# Designing an antibody against a Bacillales transcriptional regulator

The target is a transcriptional regulator from Bacillales, or possibly one domain of it: MTRQELQKLLTKKRTNLGYTHQEIADLLGTGITRQYYGMIEKGERRPSVNIAKKLGELLGINWTVFFE

The starting binder is an antibody Fv: VH: QVHLVQSGAEVKEPGSSVTVSCKASGGSLRTVLVSWVRQAPGQGLEWMGGIIPLFDFTTSAQRFQGRVTFTADESTTTVYMDLSSLRSDDTAVYYCARGGSPDDSDSDYYSYRNLASWGQGTLVTVSS VL: EIVMTQSPATLSLSSGERATLSCRASRSIDTILAWYQQKPGQAPRLLIYDASKLATGFSARFAGSGSGTEFTLTISSLQSEDSAIYYCQQSKDKFRMTFGQGTKVEIK

Predicted complex (target, then binder):
Amino acid sequence: MTRQELQKLLTKKRTNLGYTHQEIADLLGTGITRQYYGMIEKGERRPSVNIAKKLGELLGINWTVFFE
Amino acid sequence: QVHLVQSGAEVKEPGSSVTVSCKASGGSLRTVLVSWVRQAPGQGLEWMGGIIPLFDFTTSAQRFQGRVTFTADESTTTVYMDLSSLRSDDTAVYYCARGGSPDDSDSDYYSYRNLASWGQGTLVTVSS
Amino acid sequence: EIVMTQSPATLSLSSGERATLSCRASRSIDTILAWYQQKPGQAPRLLIYDASKLATGFSARFAGSGSGTEFTLTISSLQSEDSAIYYCQQSKDKFRMTFGQGTKVEIK
């Protein structure tokens, strides 16, 4: 999966749930910024495995897509 | 189809605490905001707060901060509301509710935009 | 906090009349507004979501409209089973949801 394909998938899944970047950051916990999540969604930053699994479960995707 | 079943009615003394449970059947509560809404006799609906079990994320309306706690069991099929320091104006029916519809292909899209499934309500009476 | 204000408090109409209920938000909530119907002794039922979409199990006599800060629920031909209290609710701030105070609809 390309970076652009991942970004499109993550953006679609997040917006379908009605979350903003800030709201996702709030769910992920203290110290997580909306900018950090934005970088993950663009494929510019790889999340930790723990964060990837939570995002995968929330968004209904295989968390391993973050590491391909 | 997700059905929400709440624990039974309670009569409490002022200053005590109450825990109301909300159990889902036909699905998990893990990835959704489960809201709690109360209604005093003859009054309107008041959103209290809720929990998203996946994240152990809780939120509450300002007036309940410090008095209300939301938790979920490990299976995330049951959530709990604990309200402490009870007083007579806490007498109300307490509802749990979640977004989405099991019969609607858009259920995930609306899980945080509406309260589609409601428990039957739990009457908590605080003696005066 | 987004304050939701409903009007009128009570709407008394004859069977077959058109009922119009208003809901105002203190700031824009786009279309992220729901309407609920509550009958005595029952939990509320979701009636309208996303401002205008009719929930399963309700007659097409119910219609929602509006965006931004002004919203309307219309019952095109009031039936006796429509006697209930109707609440609007915003979830634009989904971590601080708020309800309007309700409009009671009754048949004369």
């Amino acid at each position: 999966m390309t970076r652009q394909e991942l970004q499109k998938l993550l953006t679609k899944k997040r917006t379908n749930l009605g979350y903003t970047h800030q709201e996702i950051a709030d769910l992920l916990g203290t110290g997580i910024t909306r900018q950090y999540y934005g970088m993950i969604e663009k494929g510019e930053r790889r999340p930790s495995v723990n964060i990837a699994k939570k995002l995968g479960e929330l968004l209904g995707i295989n968390w391993t897509v973050f590491f391909e | 189809q997700v059905h929400l079943v709440q624990s039974g009615a309670e009569v409490k003394e002022p200053g005590s605490s109450v825990t109301v449970s909300c159990k889902a059947s036909g699905g998990s509560l893990r990835t959704v905001l489960v809201s709690w809404v109360r209604q005093a006799p003859g009054q309107g609906l008041e959103w209290m707060g809720g929990i998203i079990p996946l994240f152990d994320f809780t939120t509450s309306a300002q007036r309940f901060q410090g008095r209300v706690t939301f938790t979920a069991d490990e299976s995330t099929t049951t959530v709990y509301m604990d309200l402490s320091s009870l007083r007579s104006d806490d007498t109300a029916v307490y509802y749990c509710a979640r977004g989405g519809s099991p019969d609607d292909s858009d259920s995930d899209y609306y899980s945080y935009r509406n309260l589609a499934s409601w428990g039957q309500g739990t009457l908590v009476t605080v003696s005066s | 906090e987004i304050v939701m204000t409903q009007s009128p408090a009570t709407l008394s109409l004859s069977s077959g009349e058109r009922a119009t209920l208003s809901c105002r938000a203190s700031r824009s909530i786009d279309t992220i507004l729901a309407w609920y119907q509550q009958k005595p002794g029952q939990a509320p039922r979701l009636l309208i979501y996303d401002a205008s979409k009719l929930a399963t199990g309700f007659s097409a006599r119910f219609a929602g409209s509006g965006s931004g800060t002004e919203f309307t629920l219309t019952i095109s031909s009031l039936q006796s089973e429509d006697s209930a209290i109707y609440y609007c609710q915003q979830s634009k701030d989904k971590f601080r949801m708020t309800f309007g105070q309700g409009t009671k609809v009754e048949i004369k």

The site spans two stretches of the target, N16 to L28 and K54 to G60, both mostly helical. Initially, heavy-chain I52, L54, F55 and F57 cover a hydrophobic patch around target L27 and L58, while heavy-chain R30 pairs with target E57. The CDR3 loops reach target N16, G18, Y19 and E23.

Every structure here, and every gain, loss or tie, is computed rather than measured. Numbering is sequential along each chain. Each trial is compared with the reference, the best design so far.

## Trial 1

Heavy-chain L33M with light-chain K94P greatly improves predicted binding and becomes the reference. The lysine formed a salt bridge with target E23, hydrogen-bonded to the G18 backbone and touched Y19; proline only rests against E23. Position 33 makes no lasting contact either way. Elsewhere, heavy-chain F55 reaches target L28, and heavy-chain P102 meets target L17 and L59. This added hydrophobic contact may outweigh the lost polar bonds, but neither mutation can be credited alone.

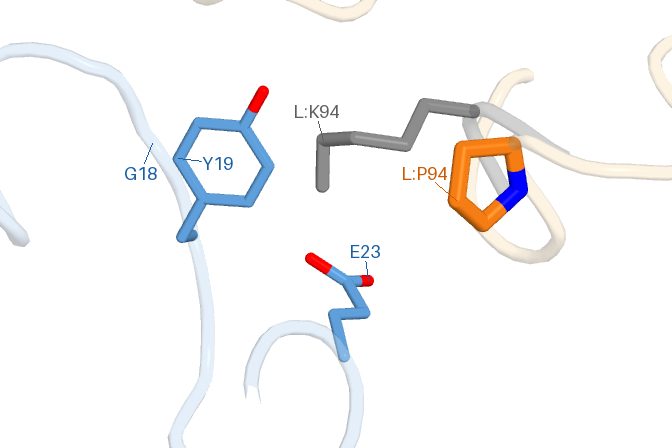
Light-chain K94P near target G18, Y19 and E23, with the old side chain gray, the new one orange and target residues blue. Only one of the repeated predictions is pictured each time, with dashes for its possible hydrogen bonds; the discussion ignores those that don't recur across predictions.

## Trial 2

With heavy-chain F55Y and Y112W, the design falls far behind in the prediction and is dropped. F55 lay against target L27, L28, K54 and L58. Y112 touched target G18 and Y19 and hydrogen-bonded to E23 and the L17 backbone. The variant cannot be placed reliably, so we can only infer that a hydroxyl among leucines, or a bulkier ring at 112, fits poorly.

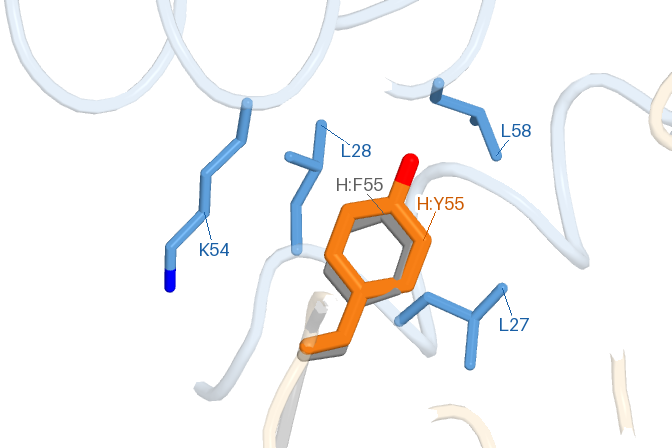
Heavy-chain F55Y laid onto the earlier pose, with target L27, L28, K54 and L58.

## Trial 3

Heavy-chain D103Y with light-chain D93S scores above the reference and replaces it. Neither aspartate held a steady contact, nor does the new serine. Y103, however, hydrogen-bonds to the target E57 backbone and lies against G60. Glycine leaves backbone exposed for a flat ring to cover, which plausibly helps, though removing negative charge may also contribute.

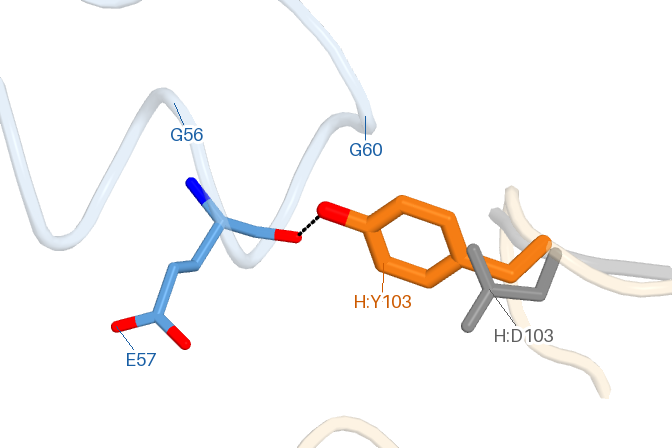
Heavy-chain D103Y beside target G56, E57 and G60.

## Trial 4

Combining heavy-chain L54M and P102V sharply reduces predicted binding, so the reference stands. L54 touched target E57 and L58, and P102 fitted against L17, L59 and G60. No dependable pose emerges. Both replacements are hydrophobic, suggesting that side-chain shape or proline's restraint on the loop matters too.

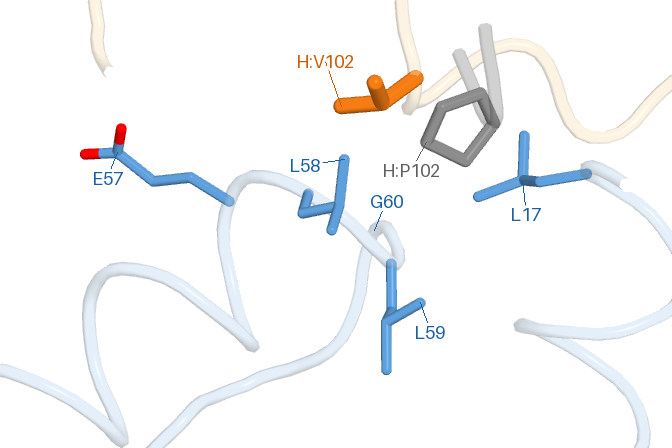
Heavy-chain P102V with target L17, E57, L58, L59 and G60.

## Trial 5

Heavy-chain T31D and F55Q score far below the reference and are discarded. T31 touched target E57, which an aspartate could repel, and glutamine puts a polar amide where F55 covered leucines. Either could be responsible, since the variant's placement is uncertain.

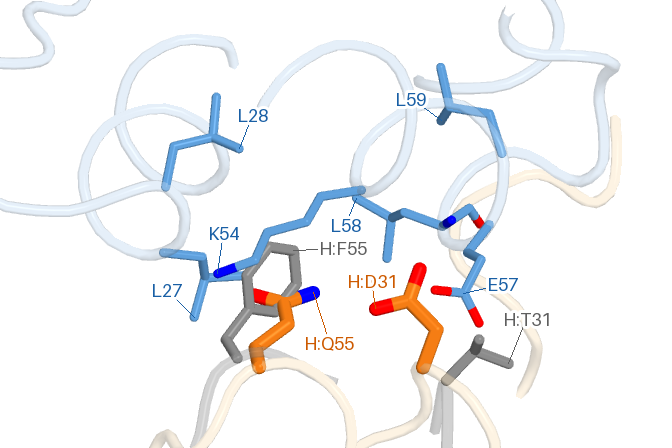
Heavy-chain F55Q and T31D laid onto the earlier pose, with target L27, L28, K54, E57 and L58.

## Trial 6

The design carrying heavy-chain G100W and S111A is predicted to bind much more weakly and is set aside. Tryptophan rests on target L17, which glycine only grazed, while alanine loses serine's faint contact with N16, L17 and G18. Heavy-chain Y112 now leans on L17 but loses its backbone hydrogen bond there, perhaps because the added bulk shifts the loop.

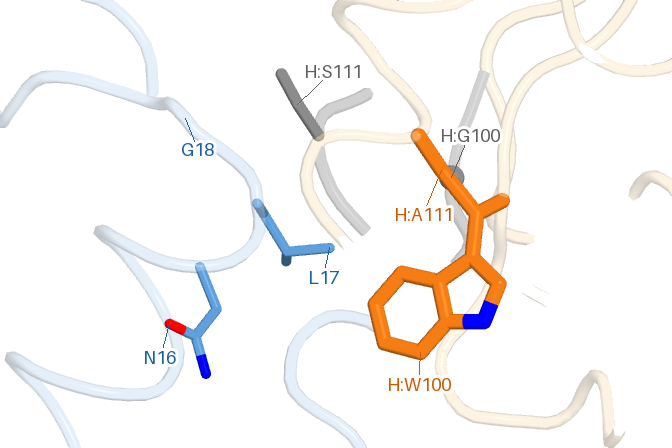
Heavy-chain S111A and G100W near target N16, L17 and G18.

## Trial 7

Heavy-chain R30E with P102H comes out far behind in the prediction and is not kept. Glutamate puts a like charge where R30 formed a salt bridge with target E57. Histidine is larger and more polar than the proline beside target L17, L59 and G60. Both are plausible liabilities, but no trustworthy pose is available to check.

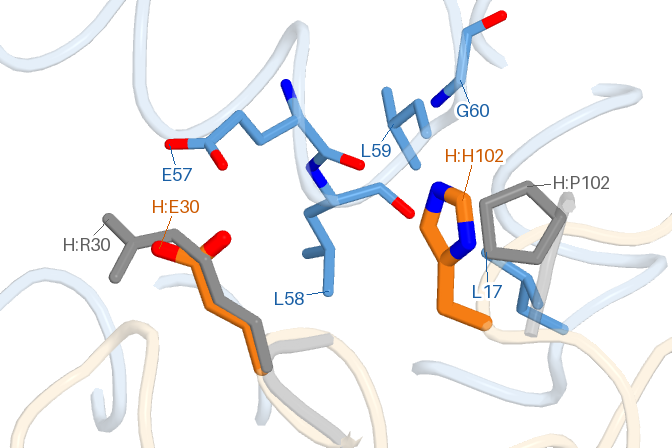
Heavy-chain P102H and R30E laid onto the earlier pose, with target L17, E57, L59 and G60.

## Trial 8

Heavy-chain S107N and R113K improve predicted binding, giving a new reference. Position 107 has no stable contact before or after. R113 formed a salt bridge with target E23 and a hydrogen bond to the G18 backbone, whereas lysine merely brushes E23. Light-chain F95 gains contact with target D26, but the contacts do not readily explain the improvement.

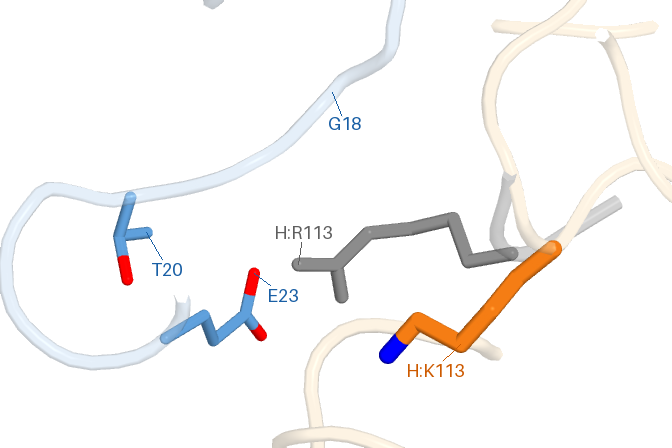
Heavy-chain R113K with target G18, T20 and E23.

## Trial 9

With heavy-chain S101L and Y112L, predicted binding is greatly reduced, and the reference stays. Position 101 loses its slight touch on target L17. L112 keeps only the Y19 contact, giving up the hydrogen bonds to target L17 and E23. Heavy-chain P102 also leaves target L17, L59 and G60. Heavy-chain K113 picks up bonds to G18 and E23, apparently too little to compensate.

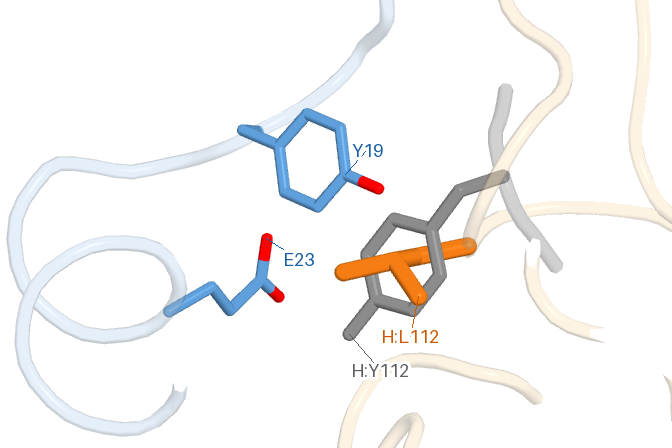
Heavy-chain Y112L, with the old binder laid onto the new pose, beside target Y19 and E23.

## Trial 10

Heavy-chain S111L and light-chain P94K leave predicted binding essentially unchanged and are not adopted. Leucine makes fuller contact with target L17 than serine did. The restored lysine still touches target E23 and forms a salt bridge with D26. Proline at 94 therefore seems dispensable in this setting, unless the two mutations offset each other.

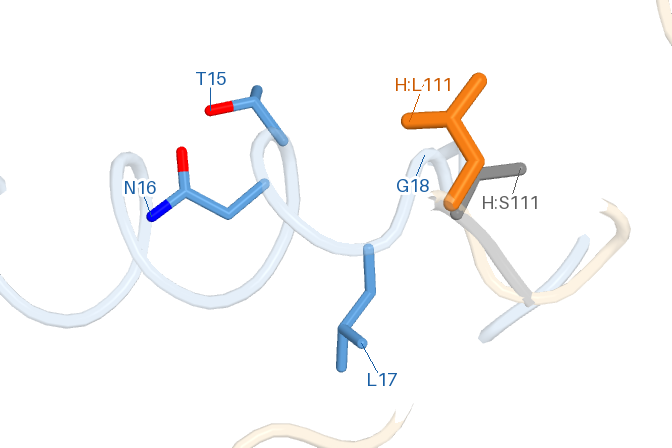
Heavy-chain S111L near target T15, N16, L17 and G18.

## Trial 11

Heavy-chain I52V with S101N scores below the reference and is rejected. The smaller valine still touches target L27, while asparagine loses serine's marginal contact with L17. CDR-H2 gains contacts with target D26, L28 and K54, but heavy-chain P102 leaves L59 and G60, and light-chain F95 leaves D26. As in trial 9, a change at 101 accompanies lost contacts at neighboring P102, which may explain the decline.

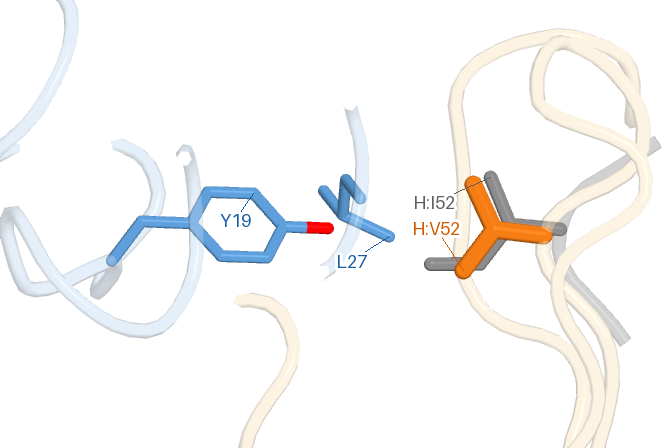
Heavy-chain I52V with target Y19 and L27.

## Trial 12

The pair heavy-chain R30H and Y112F is predicted to bind more weakly, so the reference holds. Histidine offers target E57 a hydrogen bond in place of the salt bridge. Phenylalanine preserves the ring contacts and the backbone bond to target L17, but lacks the hydroxyl for bonding to E23. Either loss could matter, even though heavy-chain K113 now pairs with E23.

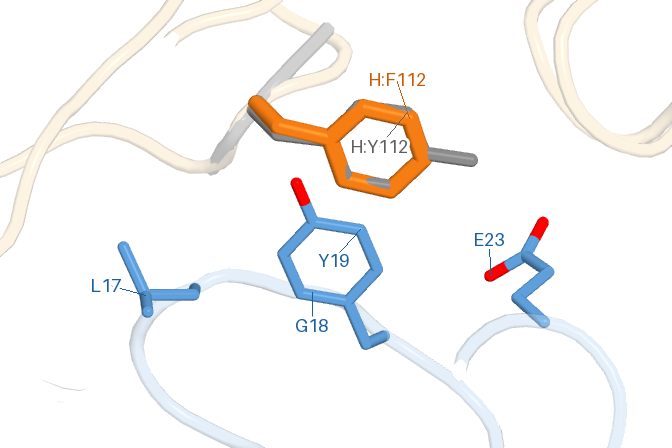
Heavy-chain Y112F with target L17, G18, Y19 and E23.

## Trial 13

Heavy-chain Y112K with light-chain P94N lands far behind in the prediction and is dropped. K112 retains the target L17 backbone bond and Y19 contact and forms a salt bridge with E23, but no longer covers G18. N94 trades proline's contact with E23 for a backbone hydrogen bond. These polar gains seem a poor substitute for the aromatic ring.

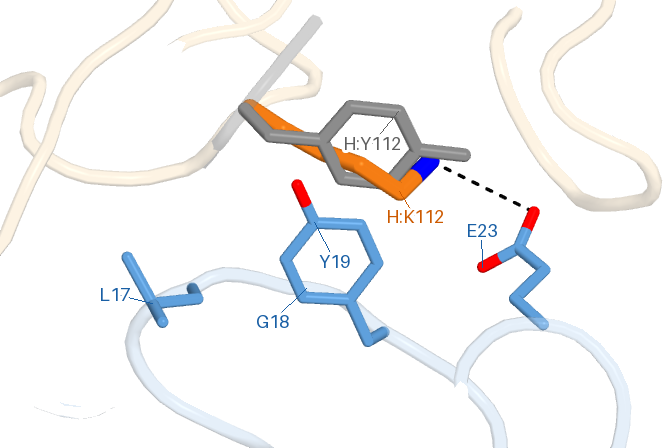
Heavy-chain Y112K with target L17, G18, Y19 and E23.

## Trial 14

Heavy-chain R30H with Y112R reduces predicted binding steeply and is not retained. H30 again hydrogen-bonds to target E57 without a salt bridge. R112 touches target Y19, bonds to the L17 and G18 backbone and pairs with E23. Trial 12 shares R30H and loses less, so the prediction prefers phenylalanine to arginine at 112, probably because a rigid ring fits this surface better.

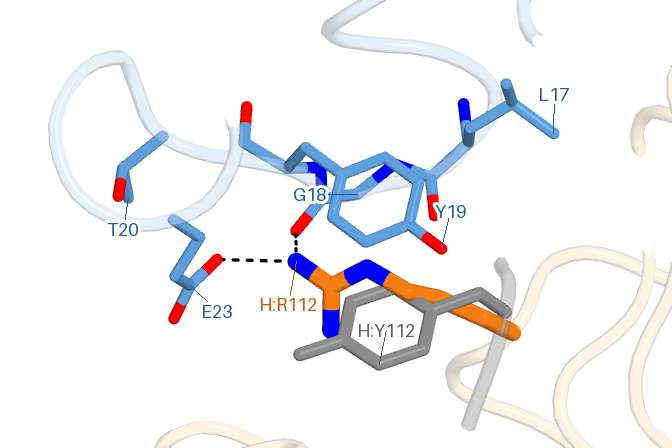
Heavy-chain Y112R with target L17, G18, Y19, T20 and E23.

## Trial 15

Heavy-chain S101T and S111T score about level with the reference, which remains in place. T101 grazes target L17 as serine did, and T111 settles more fully against L17 and G18. Threonine keeps the hydroxyl and adds only a methyl group, which this edge appears to tolerate.

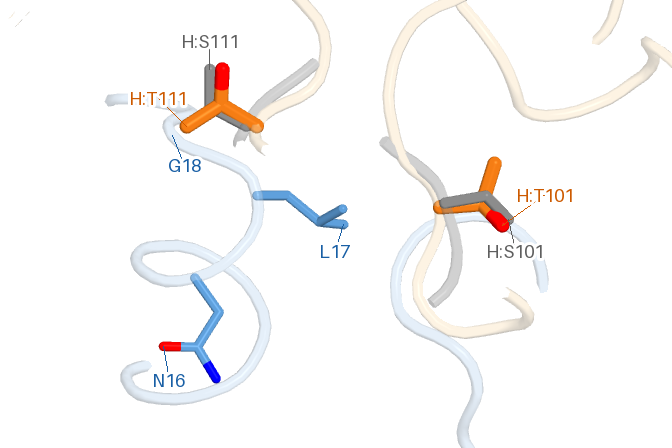
Heavy-chain S111T and S101T near target N16, L17 and G18.

## The final design

The best design comes from trial 8. It carries heavy-chain L33M, D103Y, S107N and R113K with light-chain D93S and K94P, and scores far above the start, with a confidently modelled interface.

Its sequence is: VH: QVHLVQSGAEVKEPGSSVTVSCKASGGSLRTVMVSWVRQAPGQGLEWMGGIIPLFDFTTSAQRFQGRVTFTADESTTTVYMDLSSLRSDDTAVYYCARGGSPYDSDNDYYSYKNLASWGQGTLVTVSS VL: EIVMTQSPATLSLSSGERATLSCRASRSIDTILAWYQQKPGQAPRLLIYDASKLATGFSARFAGSGSGTEFTLTISSLQSEDSAIYYCQQSKSPFRMTFGQGTKVEIK

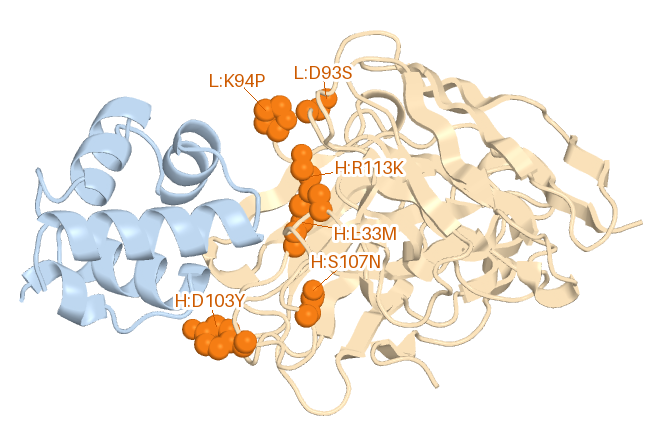
The final complex, with the target pale blue, the binder pale orange and side chains that differ from the start as orange spheres.

## What this target wants

Because mutations came in pairs, most single-position preferences are inferences. The predictions favor hydrophobic cover for target L27 and L58, supplied by heavy-chain I52, L54, F55 and F57, with light-chain F95 also on L27. They favor arginine at heavy-chain 30 opposite target E57, compact proline at 102 against L17, L59 and G60, and tyrosine at 103 beside G60. At heavy-chain 112 they favor tyrosine, which combines a ring over target G18 and Y19 with hydrogen bonds to L17 and E23.

Heavy-chain 111 and light-chain 94 look more permissive. The predictions argue against polar groups at heavy-chain 55, acidic residues facing target E57, bulk at heavy-chain 100 and anything much larger than serine at 101. Extra salt bridges to target E23 do not appear to make up for losing the ring at heavy-chain 112.